Reading a nanobody interface with a metal-sulfur cluster assembly factor

The starting design was a nanobody set against a metal-sulfur cluster assembly factor, on a surface made mostly of loops with a short stretch of helix. All structures and outcomes here were computed predictions, and none was measured. Residues are numbered sequentially along each chain, without an antibody numbering scheme.

Target sequence: MQPADIPTALKHRLQRIEDPEMGLSILDLGLIYGFEEKDNAVRLTMTLTSPTCPMGGLITDQVEEALAACFPGKPTEVVVTFDPPWTPERMTDDAF

Starting nanobody: EVQLVESGGGLVQAGGSLRLSCVASGITLRNRFTAWYRQPPGNERDWVATIRRENTLSADSVKGRFTVSRDNAKNTLYLQMNSLEPEDTATYYCWDFKLKIWGQGTLVTVSS

The nanobody used both its binding loops (the CDRs) and its framework. In CDR1, F33 lay against target M22, M91 and F96. In CDR2, R52 and N55 hydrogen-bonded to the backbone of target M22 and E21, respectively, while L57 rested on target M22, T49 and W86. In CDR3, F97 met target P88 and F96. From the framework, W47 covered target W86, T87 and P88, Y37 hydrogen-bonded to target E89, and D60 to target S50. Each mutant was compared with the parent sequence, meaning the best design up to that point.

The first mutant combined F33L in CDR1 with T50A in CDR2, and the computed effect on binding was positive. L33 kept target M91 and F96 but gave up M22, while A50 settled against target P88, which threonine had only grazed. Losing a hydroxyl beside a nonpolar proline ring may have helped, although the two substitutions could not be judged separately. Both were carried forward.

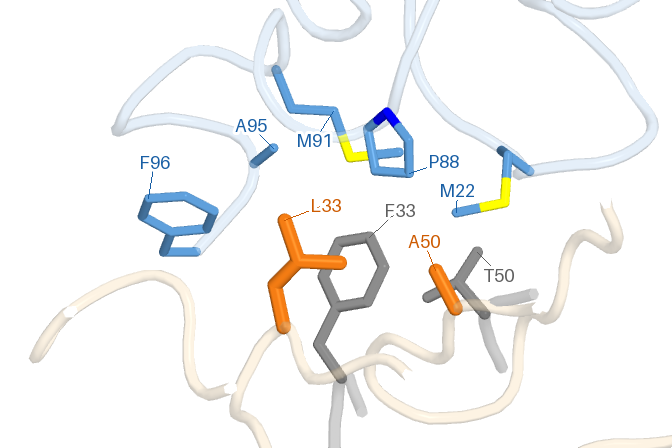
F33L and T50A near target M22, P88, M91 and F96, with old side chains in gray, new ones in orange and target residues in blue. The close-ups each come from a single predicted structure, whose polar contacts are dashed; the text follows the consensus of the predictions, so the two can differ.

In the mutant carrying A50I, R52Y, K98R and L99G, predicted binding was far stronger than in the parent sequence. I50 reached target M22 as well as P88. Y52 retained the arginine's current contact with target L24 and hydrogen bond to the A95 backbone, and added F96. In CDR3, R98 also reached target F96, whereas lysine had found no steady partner; position 99 had none before or after. Fuller coverage of a hydrophobic patch was a plausible explanation, but no single substitution could claim the gain. All four entered the parent sequence.

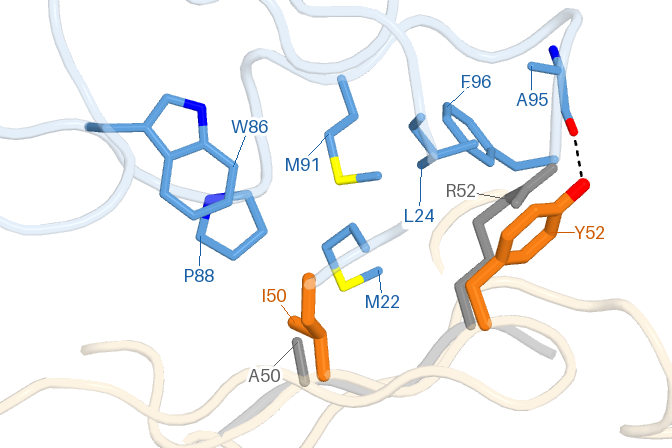
R52Y and A50I among target M22, L24, P88, A95 and F96.

Once R98G was made, the nanobody was expected to hold the target more loosely. Arginine had lain against target F96, and glycine made no lasting contact. An arginine can offer an aromatic ring both its aliphatic stem and its flat, charged tip, so removing it probably cost useful packing. R98 stayed.

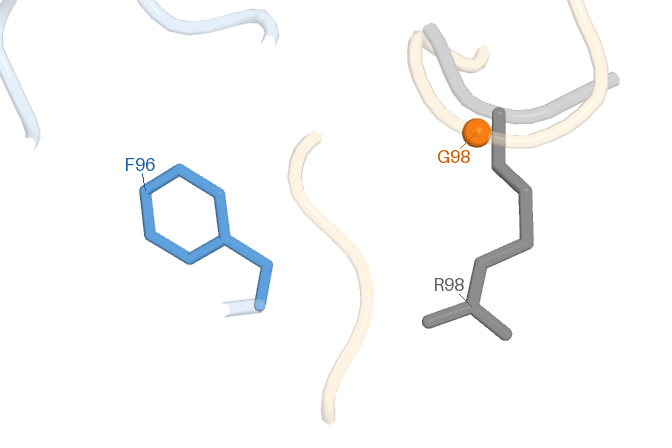
R98G beside target F96.

With Y52D and R98L, the modelled grip was far worse, and no reliable binding arrangement emerged. Both original residues had touched target F96, and Y52 had also met L24 and the A95 backbone. A short, charged aspartate seemed ill suited to those nonpolar neighbors, but the new contacts could not be read. Neither substitution was kept.

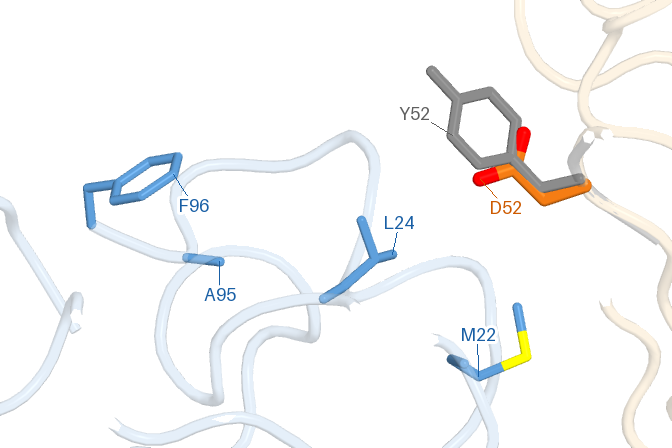
Y52D near target M22, L24, A95 and F96.

The computed effect of L33V with R98F was strongly negative. The shorter V33 kept target M91 but lost F96, and F98 found no steady partner, so neither position now held that ring. Binder F97 also moved from target P88 toward M91, T92 and D93. Hydrophobic character alone was evidently insufficient, and the pair was dropped.

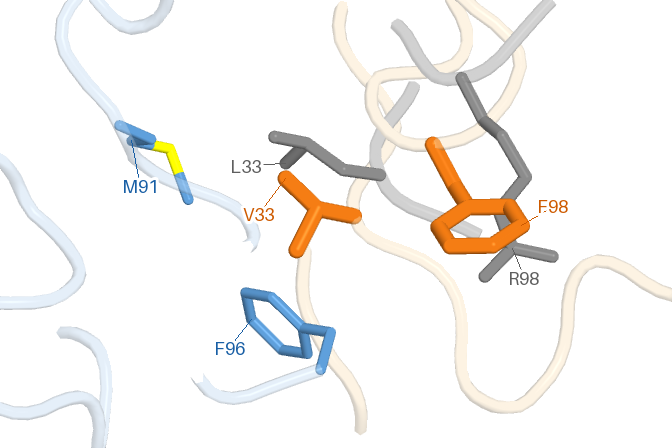
L33V and R98F with target M91 and F96.

In the T56N mutant, predicted binding was about as strong as in the parent sequence. Threonine and asparagine at this CDR2 position both merely brushed target E21 and M22, consistent with a peripheral site that tolerated a small polar exchange. T56 was retained.

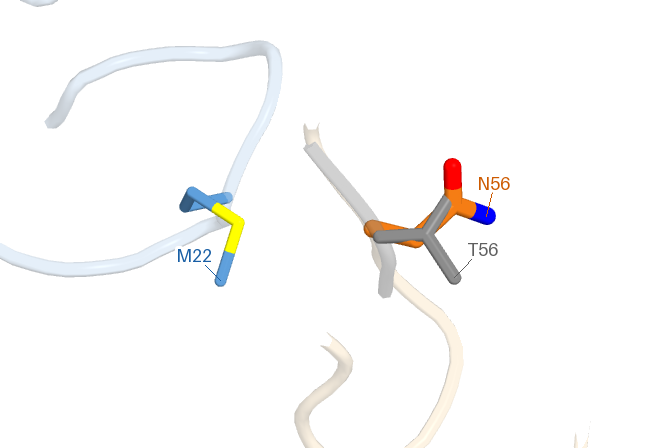
T56N beside target M22.

Once L33F, I50T, Y52H and F97H were introduced, a much looser hold was predicted, and the complex could not be placed with confidence. The original residues had together covered target M22, L24, P88, M91 and F96. Three replacements were more polar, which may have weakened that hydrophobic contact, though their individual effects were unknown. The parent sequence stood.

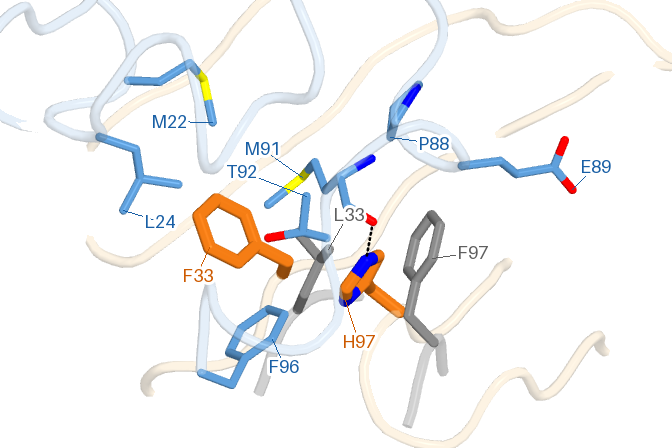
L33F and F97H amid target M22, L24, P88, E89, M91 and F96.

With T56W and L57R, the nanobody was predicted to grip less well. W56, like threonine, only skimmed target E21 and M22. R57 formed a salt bridge with target E21 and a hydrogen bond to T49, and still touched M22, but lost leucine's contact with W86. The new polar bonds may not have repaid the lost packing and the cost of shedding water, although W56 could also have contributed. Both were discarded.

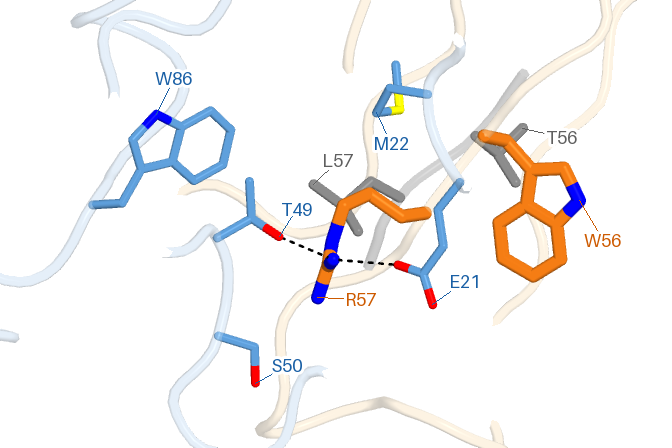
L57R and T56W near target E21, M22, T49 and W86.

For R98N, the computed effect on binding was negative. The short asparagine scarcely reached target F96. Elsewhere, binder F97 left target P88 for M91 and F96, and binder W95 gained target E89. As with glycine, the loss suggested that arginine's reach mattered, and the parent sequence was unchanged.

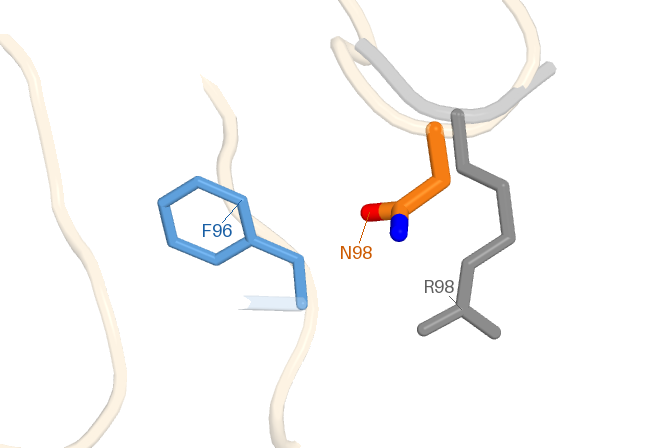
R98N next to target F96.

In the mutant with N31S, L33H, Y52W and L57F, predicted binding was far weaker, with no trustworthy arrangement of the complex. N31 in CDR1 had lacked a steady contact, but the other three positions had covered much of the target's nonpolar surface, including M22, L24, W86, M91 and F96. Larger rings might have crowded it, though the cause remained unresolved. None was adopted.

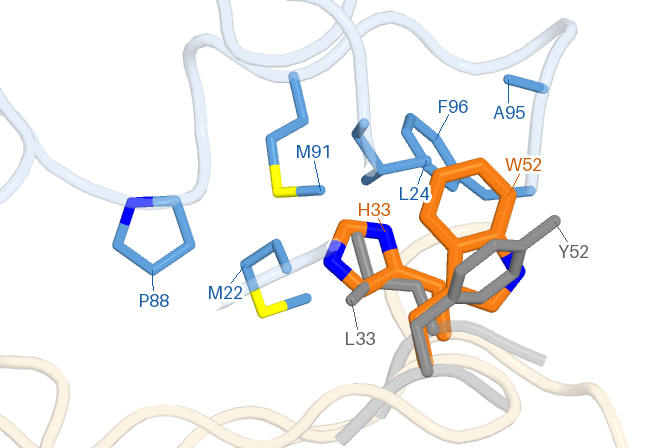
Y52W and L33H laid onto the earlier design's pose, near target M22, L24, M91 and F96.

Once L33Y was made, the expected hold became much looser. Tyrosine preserved the contacts with target M91 and F96 and added a hydrogen bond to the P88 backbone, while binder K63 gained a salt bridge with target E21. These contacts did not explain the loss. A rigid ring and hydroxyl may simply have fitted less comfortably than leucine, which was kept.

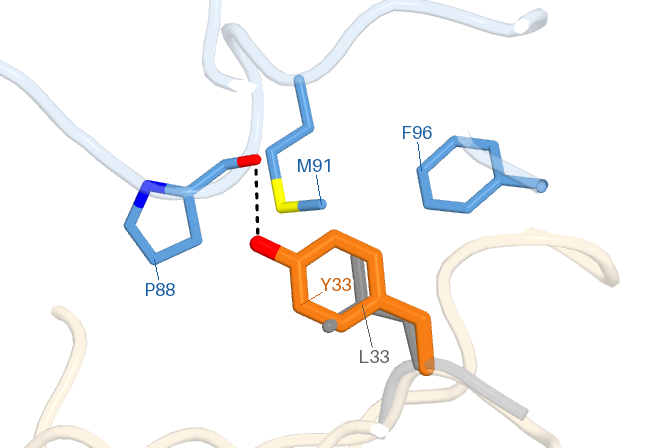
L33Y with target P88, M91 and F96.

With Y52M, the modelled grip was worse. Methionine touched target A95 and F96, but lacked tyrosine's contact with L24 and its hydrogen bond to the A95 backbone. This suggested that tyrosine's broad ring and polar tip offered more than a flexible, nonpolar chain could. Y52 remained.

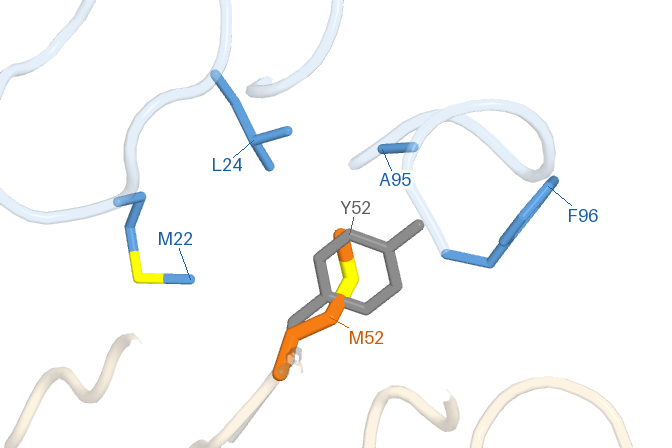
Y52M among target M22, L24, A95 and F96.

The computed effect of F97A was positive for binding. Phenylalanine had rested on target P88, and alanine made no steady contact. However, binder W95 now lay against target P88 and E89, and binder W47 gained a hydrogen bond to the target W86 backbone. Removing bulk may have let these neighbors settle more favorably. F97A joined the parent sequence, in which R98 now also hydrogen-bonded to the backbone of target A95 and F96.

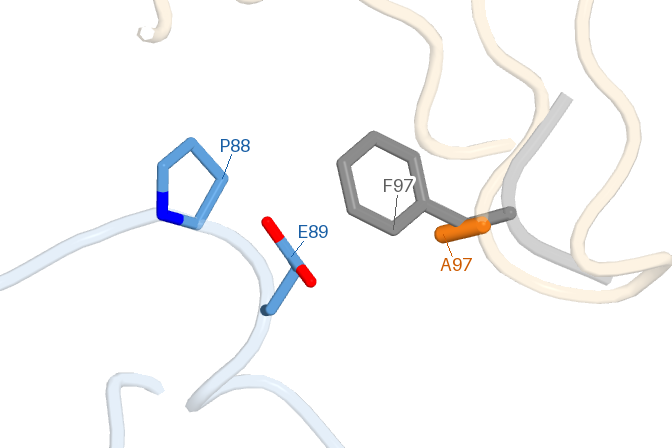
F97A near target P88 and E89.

In the mutant pairing T56L with R98N, predicted binding was far weaker than in this new parent sequence. L56 lost threonine's glancing contact with target E21 and M22. N98 only grazed target F96 and made neither of arginine's backbone hydrogen bonds. The earlier R98N result made position 98 the likelier cause, without clearing T56L. Neither was kept.

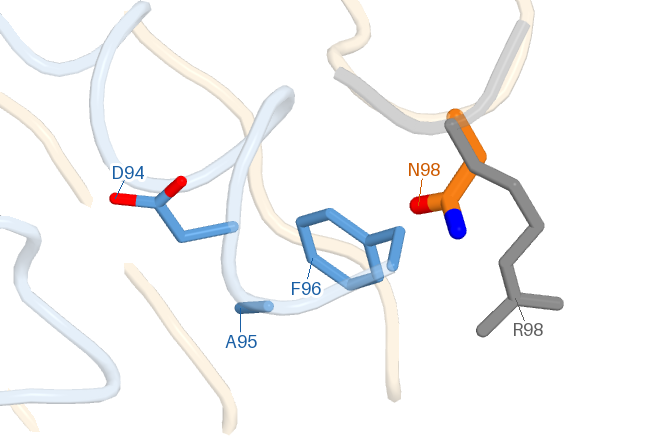
R98N beside target D94, A95 and F96.

Once L33I and R98Y were made, the nanobody was expected to hold on much more loosely. I33 met target M91 and F96, as leucine had. Y98 touched target F96 but lost the backbone hydrogen bonds, and binder Y52 slipped off that ring. Binder A97 gained target F96 and binder K100 formed a salt bridge with target D93, apparently without compensating. Isoleucine's different branching could also have mattered, and both substitutions were dropped.

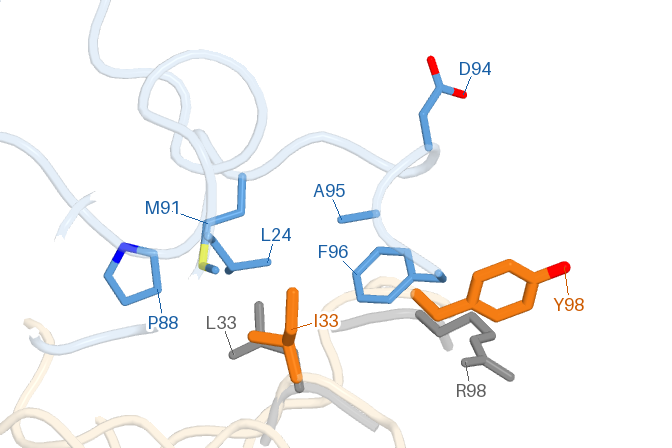
L33I and R98Y with target P88, M91, A95 and F96.

With L57F alone, the predicted grip was far worse. Leucine had touched target E21, M22, T49 and W86, whereas phenylalanine kept only M22. Binder N55 also lost target M22, and R98 lost its hydrogen bond to target A95. The ring probably could not occupy leucine's niche and disturbed the wider interface, so L57 stayed.

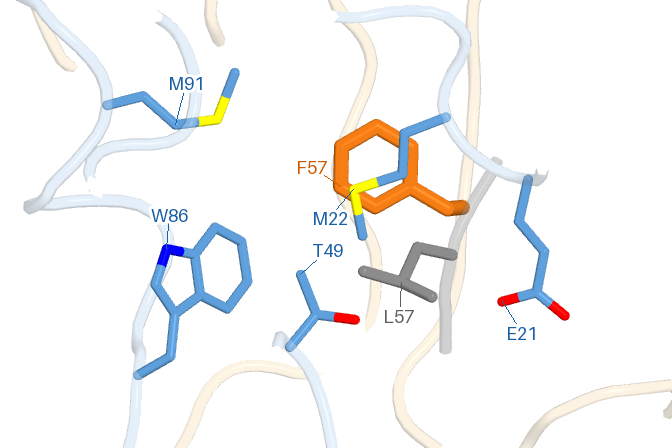
L57F near target E21, M22, T49 and W86.

Restoring the original residue through L33F had a negative computed effect. F33 touched target L24, P88 and M91 but missed F96. Despite some new contacts nearby, binder Y37 lost its hydrogen bond to target E89, Y52 lost target F96, and L57 lost target W86. Together with L33Y, this suggested that an aromatic ring here was too bulky for the surrounding fit. L33 was retained.

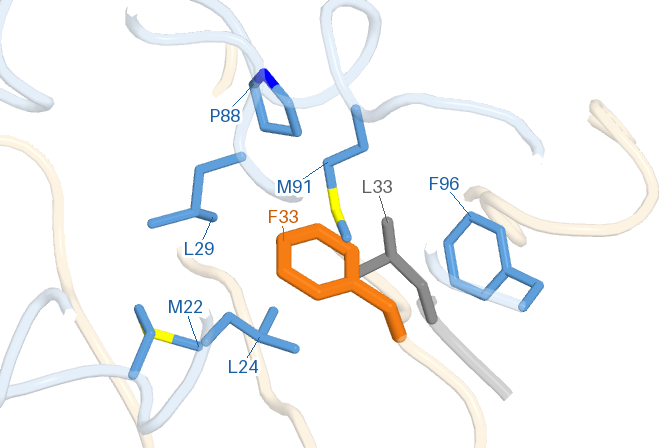
L33F among target M22, L24, P88, M91 and F96.

In the mutant with R32Q, L33E, L57Y and R98T, predicted binding was far weaker and no dependable pose was found. R32 in CDR1 had only brushed target F96. The other substitutions put a charge where leucine had met target M91 and F96, a ring where leucine had met W86, and a short side chain where arginine had reached the A95 and F96 backbone. Any could have contributed, and all were set aside.

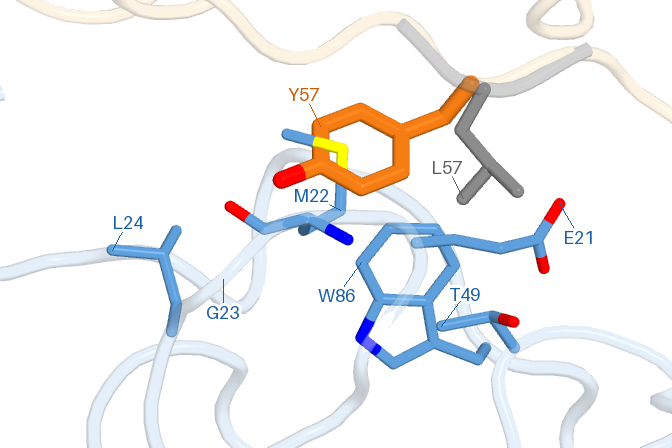
L57Y laid onto the earlier design's pose, near target E21, M22, T49 and W86.

Once L33I, I50N, Y52R and W95E were introduced, the expected hold was far looser, and the placement was again uncertain. The original residues had covered target M22, L24, P88, E89, M91 and F96. Polar or charged groups now replaced much of that packing surface, and E95 might have repelled target E89, though these remained inferences. The parent sequence was kept.

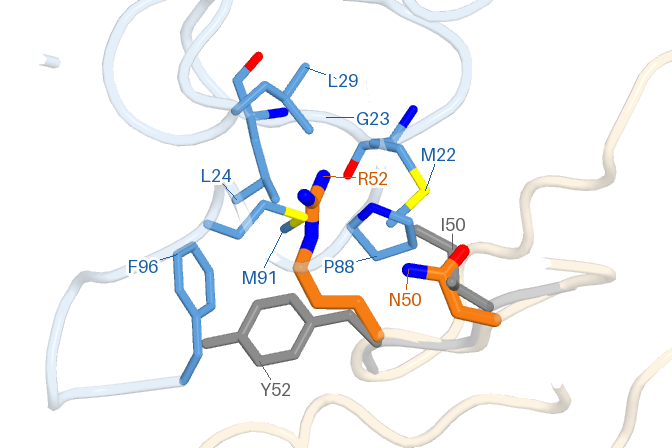
Y52R and I50N laid onto the earlier design's pose, near target M22, L24, P88 and F96.

The best design overall was therefore the F97A mutant, which differed from the start by F33L, T50I, R52Y, F97A, K98R and L99G. Its interface was modelled with confidence, and it was predicted to bind far better than the starting nanobody.

Final nanobody: EVQLVESGGGLVQAGGSLRLSCVASGITLRNRLTAWYRQPPGNERDWVAIIYRENTLSADSVKGRFTVSRDNAKNTLYLQMNSLEPEDTATYYCWDARGKIWGQGTLVTVSS

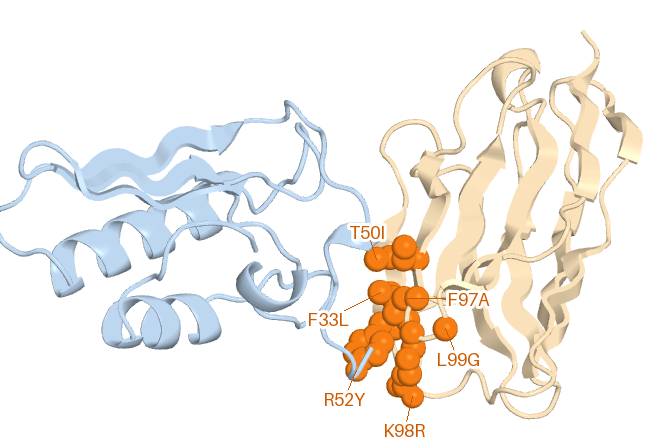
The whole final complex, with the target in pale blue, the nanobody in pale orange and side chains that differ from the start as orange spheres.

For this target, the predictions favored closely fitted nonpolar side chains supported by hydrogen bonds. Leucine suited binder position 33, against target M91 and F96, and position 57, against target E21, M22, T49 and W86. Tyrosine at 52 spanned target L24 and F96, and arginine at 98 engaged both the F96 ring and the neighboring backbone. Isoleucine at 50 covered target M22 and P88, although its benefit was never isolated. A small residue at 97 was preferred, apparently leaving room for binder W95 at target P88 and E89. In the framework, W47 held the target's W86 to P88 stretch, Y37 bonded to target E89, and D60 to target S50 and T52; these were never varied.

The predictions argued against aromatic rings at binder positions 33 and 57, against shortening R98 or replacing Y52, and against combinations that put polar groups onto the hydrophobic patch. Extra salt bridges or hydrogen bonds did not by themselves signal stronger predicted binding, so the changes to favor were those that preserved the fit around target M22, W86, P88 and F96.